Student: The target is a metallopeptidase family protein from Rhodobacterales.

Target sequence: MRHDDAHFERIARETVEAFPPALLKAAREVSLRVAEWPTPEMMADLDIRDPRDLTGLYEGTPLPEKSFSDPAPWPDTVWLFRQPILAEWRERPGQSLDELIAHVTVHEFAHHFGWSDEEIGRIAPWWE

Starting nanobody: QVQLQESGGGLVQAGGSLRLSCAASGTISRNNLMGWYRQAPGKEREFVATIMPGLPPDYADSVKGRFTISRDNAKNTVYLQMNSLKPEDTAVYYCAVFVNPFLVNSDDYAYWGQGTQVTVSS

Backbone model:
Amino acid sequence: MRHDDAHFERIARETVEAFPPALLKAAREVSLRVAEWPTPEMMADLDIRDPRDLTGLYEGTPLPEKSFSDPAPWPDTVWLFRQPILAEWRERPGQSLDELIAHVTVHEFAHHFGWSDEEIGRIAPWWE
Amino acid sequence: QVQLQESGGGLVQAGGSLRLSCAASGTISRNNLMGWYRQAPGKEREFVATIMPGLPPDYADSVKGRFTISRDNAKNTVYLQMNSLKPEDTAVYYCAVFVNPFLVNSDDYAYWGQGTQVTVSS
Repeated sequence: MRHDDAHFERIARETVEAFPPALLKAAREVSLRVAEWPTPEMMADLDIRDPRDLTGLYEGTPLPEKSFSDPAPWPDTVWLFRQPILAEWRERPGQSLDELIAHVTVHEFAHHFGWSDEEIGRIAPWWE
Repeated sequence: QVQLQESGGGLVQAGGSLRLSCAASGTISRNNLMGWYRQAPGKEREFVATIMPGLPPDYADSVKGRFTISRDNAKNTVYLQMNSLKPEDTAVYYCAVFVNPFLVNSDDYAYWGQGTQVTVSS
């Protein structure tokens, strides 16, 4: 099945490896994980009621906020949530699943580099 | 929109120093990737240095150890300190801000200044 966890991980990793050199070294240090659904704890922490609304998540301290004298207490992680992504893909005729996976991947990595959801939304939608 | 204005270029003898400045006006994220590129006559524009908060600066091999990029986020200004200048550094130097740092090879997602001439005499 080309829509399984291994497929999501492969597309996401290919997306990261295509990042420009300025970002690539730092991006490789971020843990990339695929899960079926967000956990109830993740949803509660983000005040999210419908798990389908959370296609990905960045957990960690963005690079501009990191401190040499006070290292982050947990590793930086980008999560992709397979079922929410599949649900969104099924509702968007004409968009490939691989493009949606890549879009979610870039979105969550942008948070690692310190971009807010609002700032990401103002970039010309490269996924359209 | 974002407008960029370079300054600090000029004529300098080999071994000398210059400091370039680039002031950005308009709406700019403090987290945008900013950088310097240069173009000598008859050559393609080439990467010199980039800076983004939270990352080490990145430099072309030809300038590493001689040039230092820095950024003052409060003034939306990026600087390039150029030391030990060589005639090969002669070029027009352009400041850039990348709105989408994941697509830096596309001019559609970058703002460029008008450039400042640096001439290094032997």

All structures and binding outcomes here are computer predictions, not measurements.

With residues numbered sequentially along each chain, how does Y109F in the binder's CDR3 fare?

Tutor: It ranks about the same, so the starting sequence remains the working design. The mutation removes a hydroxyl and keeps the aromatic ring. Neither version can be placed reliably on the target, so there are no trustworthy contacts to compare.

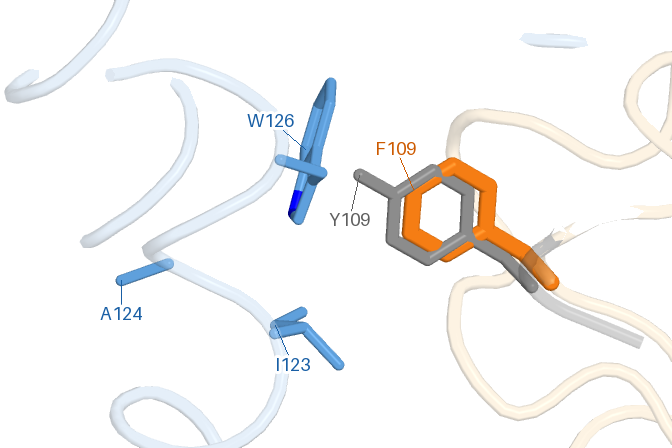
Y109F is shown with the old side chain in gray, the new one in orange, and target Ile123, Ala124 and Trp126 in blue. These views use one predicted model apiece and draw its polar contacts as dashes; some don't hold up in repeat predictions, and the text doesn't count them.

Student: What about G54Y/V104I/S106D, spanning CDR2 and CDR3?

Tutor: This candidate ranks higher and becomes the working design. The binder now has a defined placement, with its Tyr54 against target Pro64 and its Ile104 against target Pro20. Binder Asp106 makes no consistent contact. Proline rings offer nonpolar surfaces that plausibly suit both larger side chains, but this comparison cannot divide the credit among the mutations.

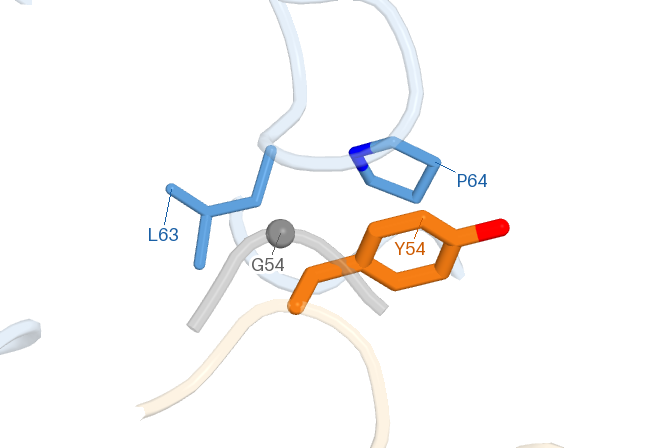
G54Y is shown with target Leu63 and Pro64.

Student: Does V99T in CDR3 change anything?

Tutor: The ranking holds level, and Val99 stays. The binder's valine only grazes target Trp115 and Ile123, and threonine only grazes Ile123. With so little contact, a polar side chain of similar size seems to matter little.

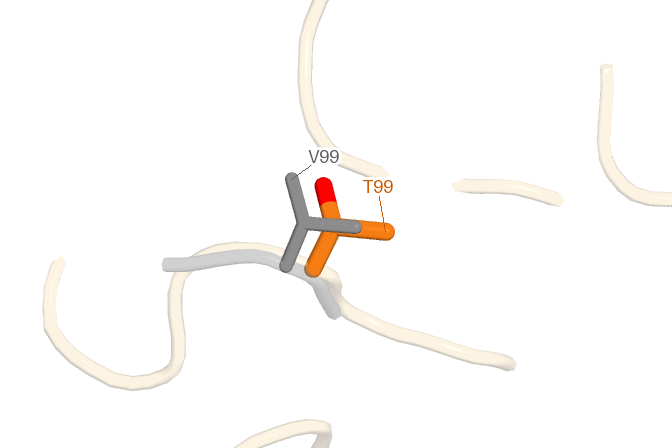
V99T is shown with no target residue close enough to draw.

Student: And L55T/P101S/Y109Q?

Tutor: It ranks far lower and is dropped. In the working design, binder Leu55 rests against target Leu23, Leu63 and Phe113, while binder Pro101 meets target Leu23 and Trp115. Binder Tyr109 hydrogen bonds to the backbone of target Pro125. With the mutations, no dependable arrangement emerges. Putting polar groups against a hydrophobic surface is a likely cause, and losing proline may loosen CDR3, though no single mutation can be blamed.

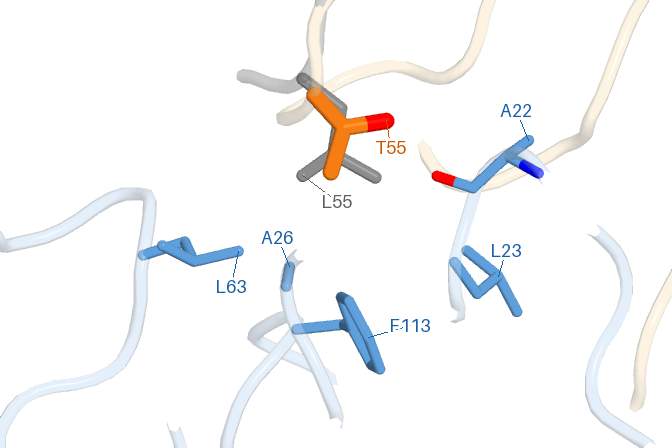
L55T is laid onto the earlier design's pose beside target Ala22, Leu23, Ala26, Leu63 and Phe113.

Student: How does M52Y in CDR2 do?

Tutor: It ranks far higher and is carried forward. Binder Met52 touches only target Leu23. Tyrosine keeps that contact, lies against target Phe113, and hydrogen bonds to both the Phe113 backbone and target Trp115. A ring tipped with a hydroxyl appears well matched to a hydrophobic patch with polar groups at its edge.

The neighbors adjust too. Binder Asn31 gains a hydrogen bond to the backbone of target Gly114, binder Leu55 reaches target Ala26, and target Ala22 now meets binder Asp58 instead of Leu33. These shifts may contribute to the gain.

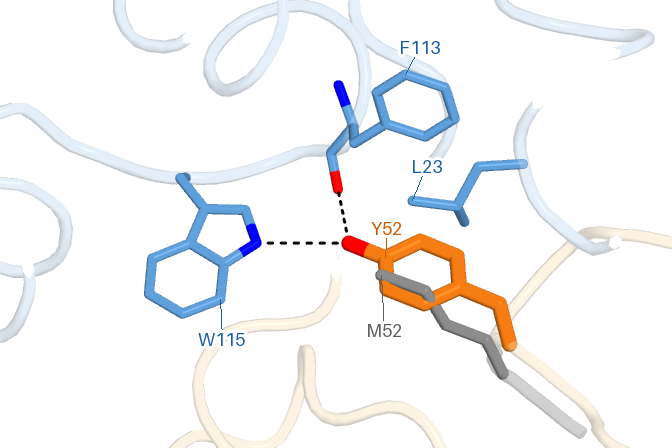
M52Y is shown with target Leu23, Phe113 and Trp115.

Student: What happens with L33M in CDR1?

Tutor: The candidate ranks lower, so the working design keeps Leu33. Leucine sits against target Pro20, whereas methionine touches target Ala22 and Leu23 instead. Giving up Pro20, or having to order a more flexible side chain, may cost more than the new contacts return. Reaching more residues does not guarantee a better fit.

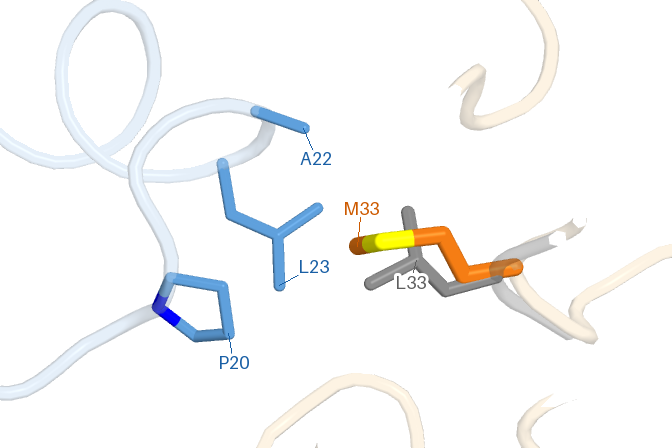
L33M is shown with target Pro20, Ala22 and Leu23.

Student: How does Y109F fare on the present working design?

Tutor: It ranks about level and is not adopted. Binder Tyr109 now hydrogen bonds to the backbone of target Ile123, and phenylalanine simply leans on that residue. Binder Leu55 also loses touch with target Leu23. The hydroxyl seems dispensable here, perhaps because ring contact compensates for the missing bond.

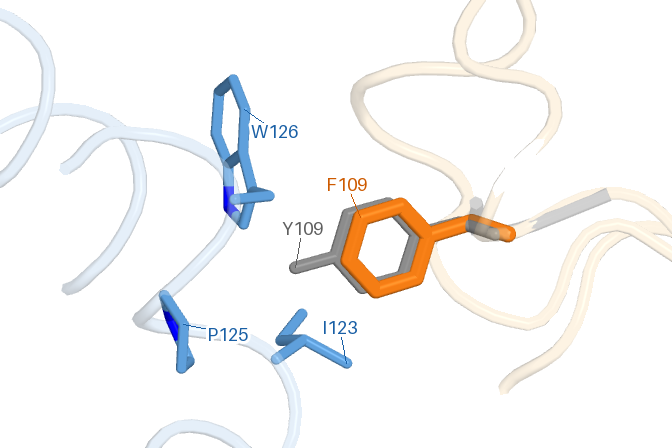
Y109F is shown with target Ile123, Pro125 and Trp126.

Student: What does N31L in CDR1 do?

Tutor: The ranking is essentially unchanged, and Asn31 stays. The binder's asparagine hydrogen bonds to the backbone of target Gly114 and touches target Trp115. Leucine gives up the bond but rests against both residues, which may be an even trade. Contact between binder Leu55 and target Leu23 disappears here as well.

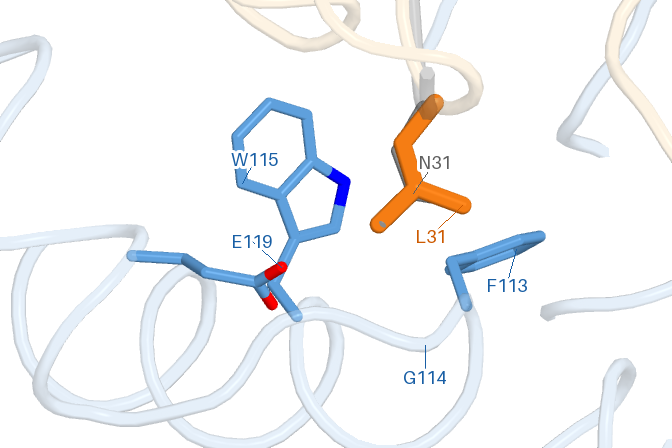
N31L is shown with target Phe113, Gly114, Trp115 and Glu119.

Student: What about Y52P/Y54R/V99I?

Tutor: That combination ranks far lower and is discarded, with no reliable placement on the target. Proline cannot reproduce the hydrogen bonds from binder Tyr52 to target Phe113 and Trp115, and it may distort CDR2. Arginine puts a charge where binder Tyr54 meets target Pro64, while isoleucine enlarges the marginal Val99. The CDR2 mutations are the likelier causes, but their effects are not separated.

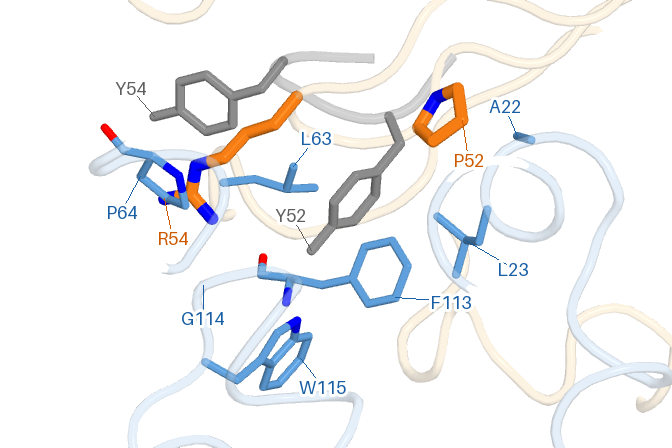
Y54R and Y52P are laid onto the earlier design's pose near target Leu23, Pro64, Phe113 and Trp115.

Student: And Y54G alone, restoring the starting residue?

Tutor: It ranks lower, so Tyr54 is retained. Glycine has no side chain to cover target Pro64 and makes no lasting contact, and binder Leu55 again parts from target Leu23. This isolates one member of G54Y/V104I/S106D and shows that the tyrosine helps in the current design, probably through its ring lying on the proline.

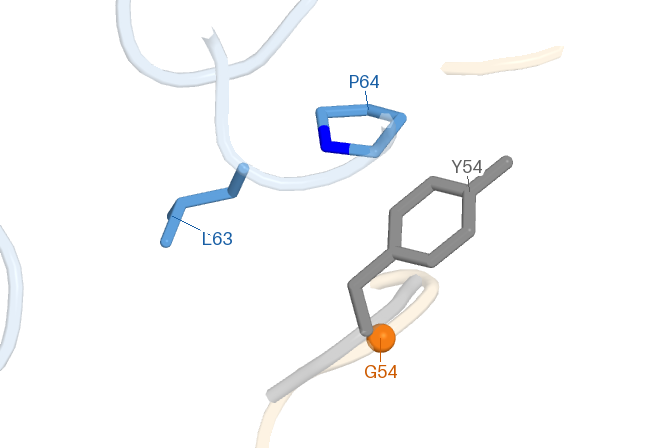
Y54G is shown with target Leu63 and Pro64.

Student: How does N31I compare?

Tutor: It ranks lower than the working design, which keeps Asn31. Isoleucine touches target Gly114 and uses its own backbone to hydrogen bond to target Trp115, replacing asparagine's bond to Gly114 and its packing against Trp115. Losing the Gly114 bond is not a sufficient explanation, since leucine loses it without penalty. Isoleucine branches closer to the backbone, which may keep it from lying against Trp115 as the other two do.

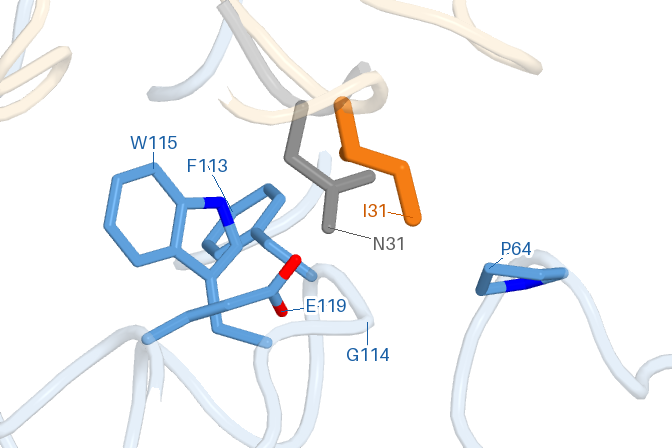
N31I is shown with target Pro64, Phe113, Gly114, Trp115 and Glu119.

Student: What comes of S29V/P101V/F102W?

Tutor: The candidate ranks far lower and is set aside. Binder Phe102 normally nestles among target Phe19, Leu23, Val106, Ala110, Phe113 and Trp115. Binder Pro101 also meets Trp115, while binder Ser29 merely brushes Trp115 and Glu119 on the target. After the mutations, the binder's position is uncertain. Tryptophan may be too bulky for that pocket, or valine may change the loop's shape, but the combination cannot tell us which.

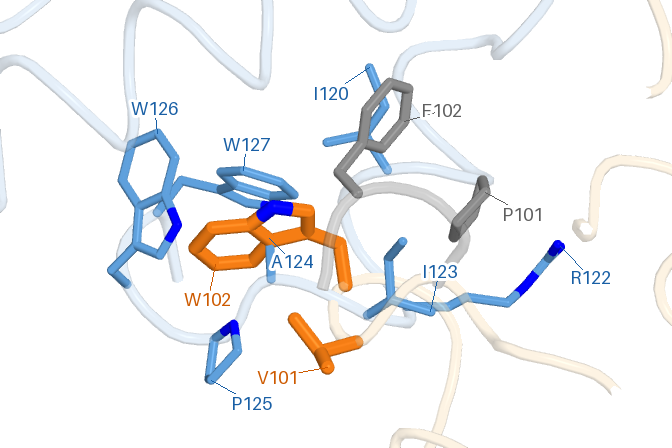
F102W and P101V are laid onto the earlier design's pose, with target residues including Arg122, Ile123, Pro125 and Trp126.

Student: What about L103N in CDR3?

Tutor: This one ranks higher and becomes the working design. The contacts do not explain it: neither leucine nor asparagine holds a steady contact with the target, and binder Leu55 even loses target Leu23. A polar residue may suit an exposed position or favor a useful loop shape, but that is conjecture.

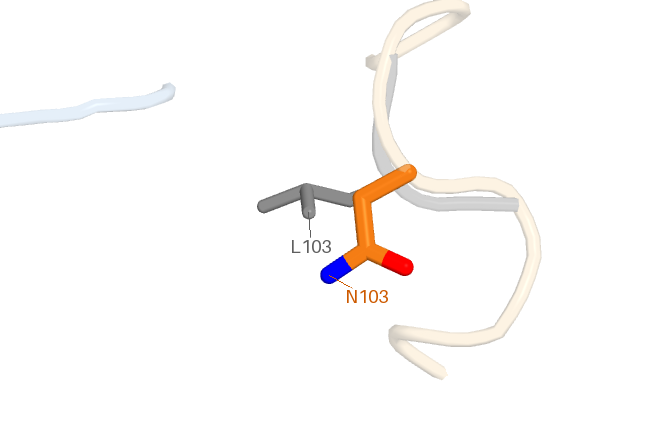
L103N is shown with no target residue near enough to draw.

Student: How does Y52G fare?

Tutor: It ranks far lower, and Tyr52 stays. Glycine removes the ring that meets target Leu23 and Phe113, along with the hydroxyl available for bonding to the Phe113 backbone and Trp115. No credible binding arrangement remains. Because this is a lone mutation, it shows how heavily the predicted interface depends on this position, though added backbone flexibility may play a part.

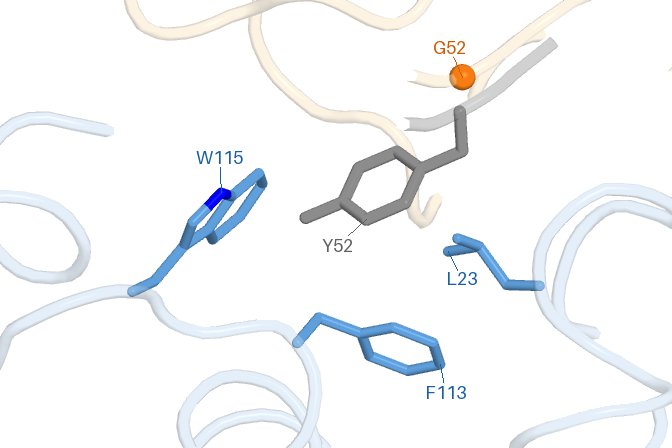
Y52G is shown with target Leu23, Phe113 and Trp115.

Student: And S29T/T50I/F102L?

Tutor: It ranks far lower, leaving the working design unchanged, and the mutated binder has no settled placement. Beforehand, binder Ser29 makes no steady contact and binder Thr50 only skims target Ala22. Suspicion therefore falls on replacing Phe102, since leucine may underfill the pocket around target Phe19, Val106 and Ala110. The other mutations could still disturb the binder's own structure.

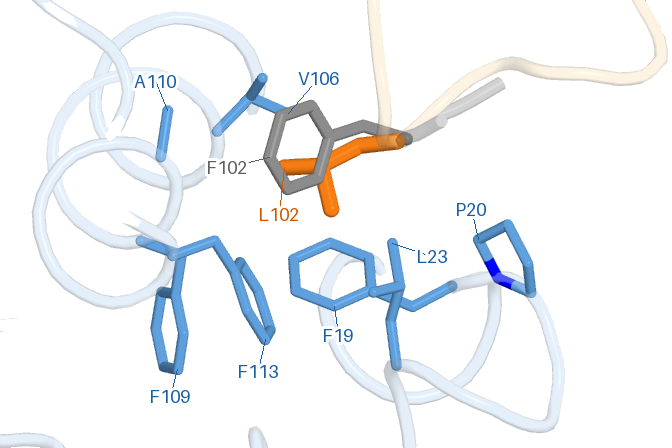
F102L is shown with target residues including Phe19, Leu23, Val106, Ala110 and Phe113.

Student: Which design ranks highest overall?

Tutor: The one carrying M52Y/G54Y/L103N/V104I/S106D. It ranks far higher than the start, and its interface is predicted with confidence.

Final sequence: QVQLQESGGGLVQAGGSLRLSCAASGTISRNNLMGWYRQAPGKEREFVATIYPYLPPDYADSVKGRFTISRDNAKNTVYLQMNSLKPEDTAVYYCAVFVNPFNINDDDYAYWGQGTQVTVSS

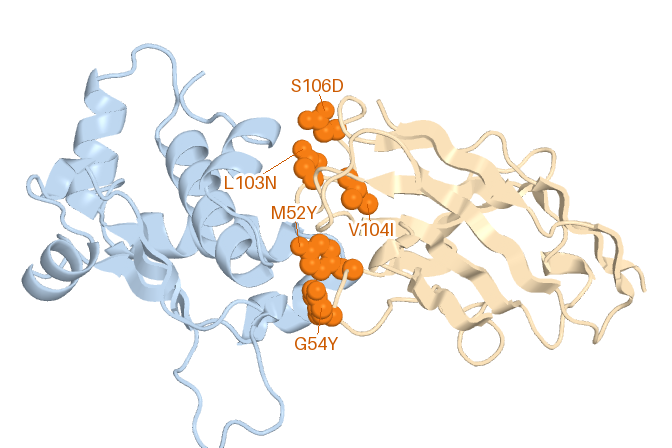
The whole final complex is shown with the target in pale blue, the binder in pale orange, and side chains that differ from the start as orange spheres.

Student: So what does this target want from a binder?

Tutor: The predictions favor aromatic and nonpolar side chains covering the target surface around Leu23, Phe113 and Trp115. The clearest preferences on the binder are Tyr52, which combines ring contact with hydrogen bonds, and Tyr54, which covers target Pro64. Binder Phe102 fills the hydrophobic pocket, supported by Pro101 on target Trp115 and Leu55 on target Ala26, Leu63 and Phe113, although those binder positions are only mutated in combinations.

Around that core, binder Leu33 and Ile104 meet target Pro20, binder Asp58 meets target Pro21 and Ala22, and binder Asn100 and Tyr109 meet target Ile123. Binder position 109 accepts tyrosine or phenylalanine, position 31 accepts asparagine or leucine, and position 103 does better with asparagine than leucine.

The predictions disfavor glycine at binder positions 52 and 54, methionine at 33 and isoleucine at 31, as well as the combinations that make the nonpolar contacts polar or resize Phe102.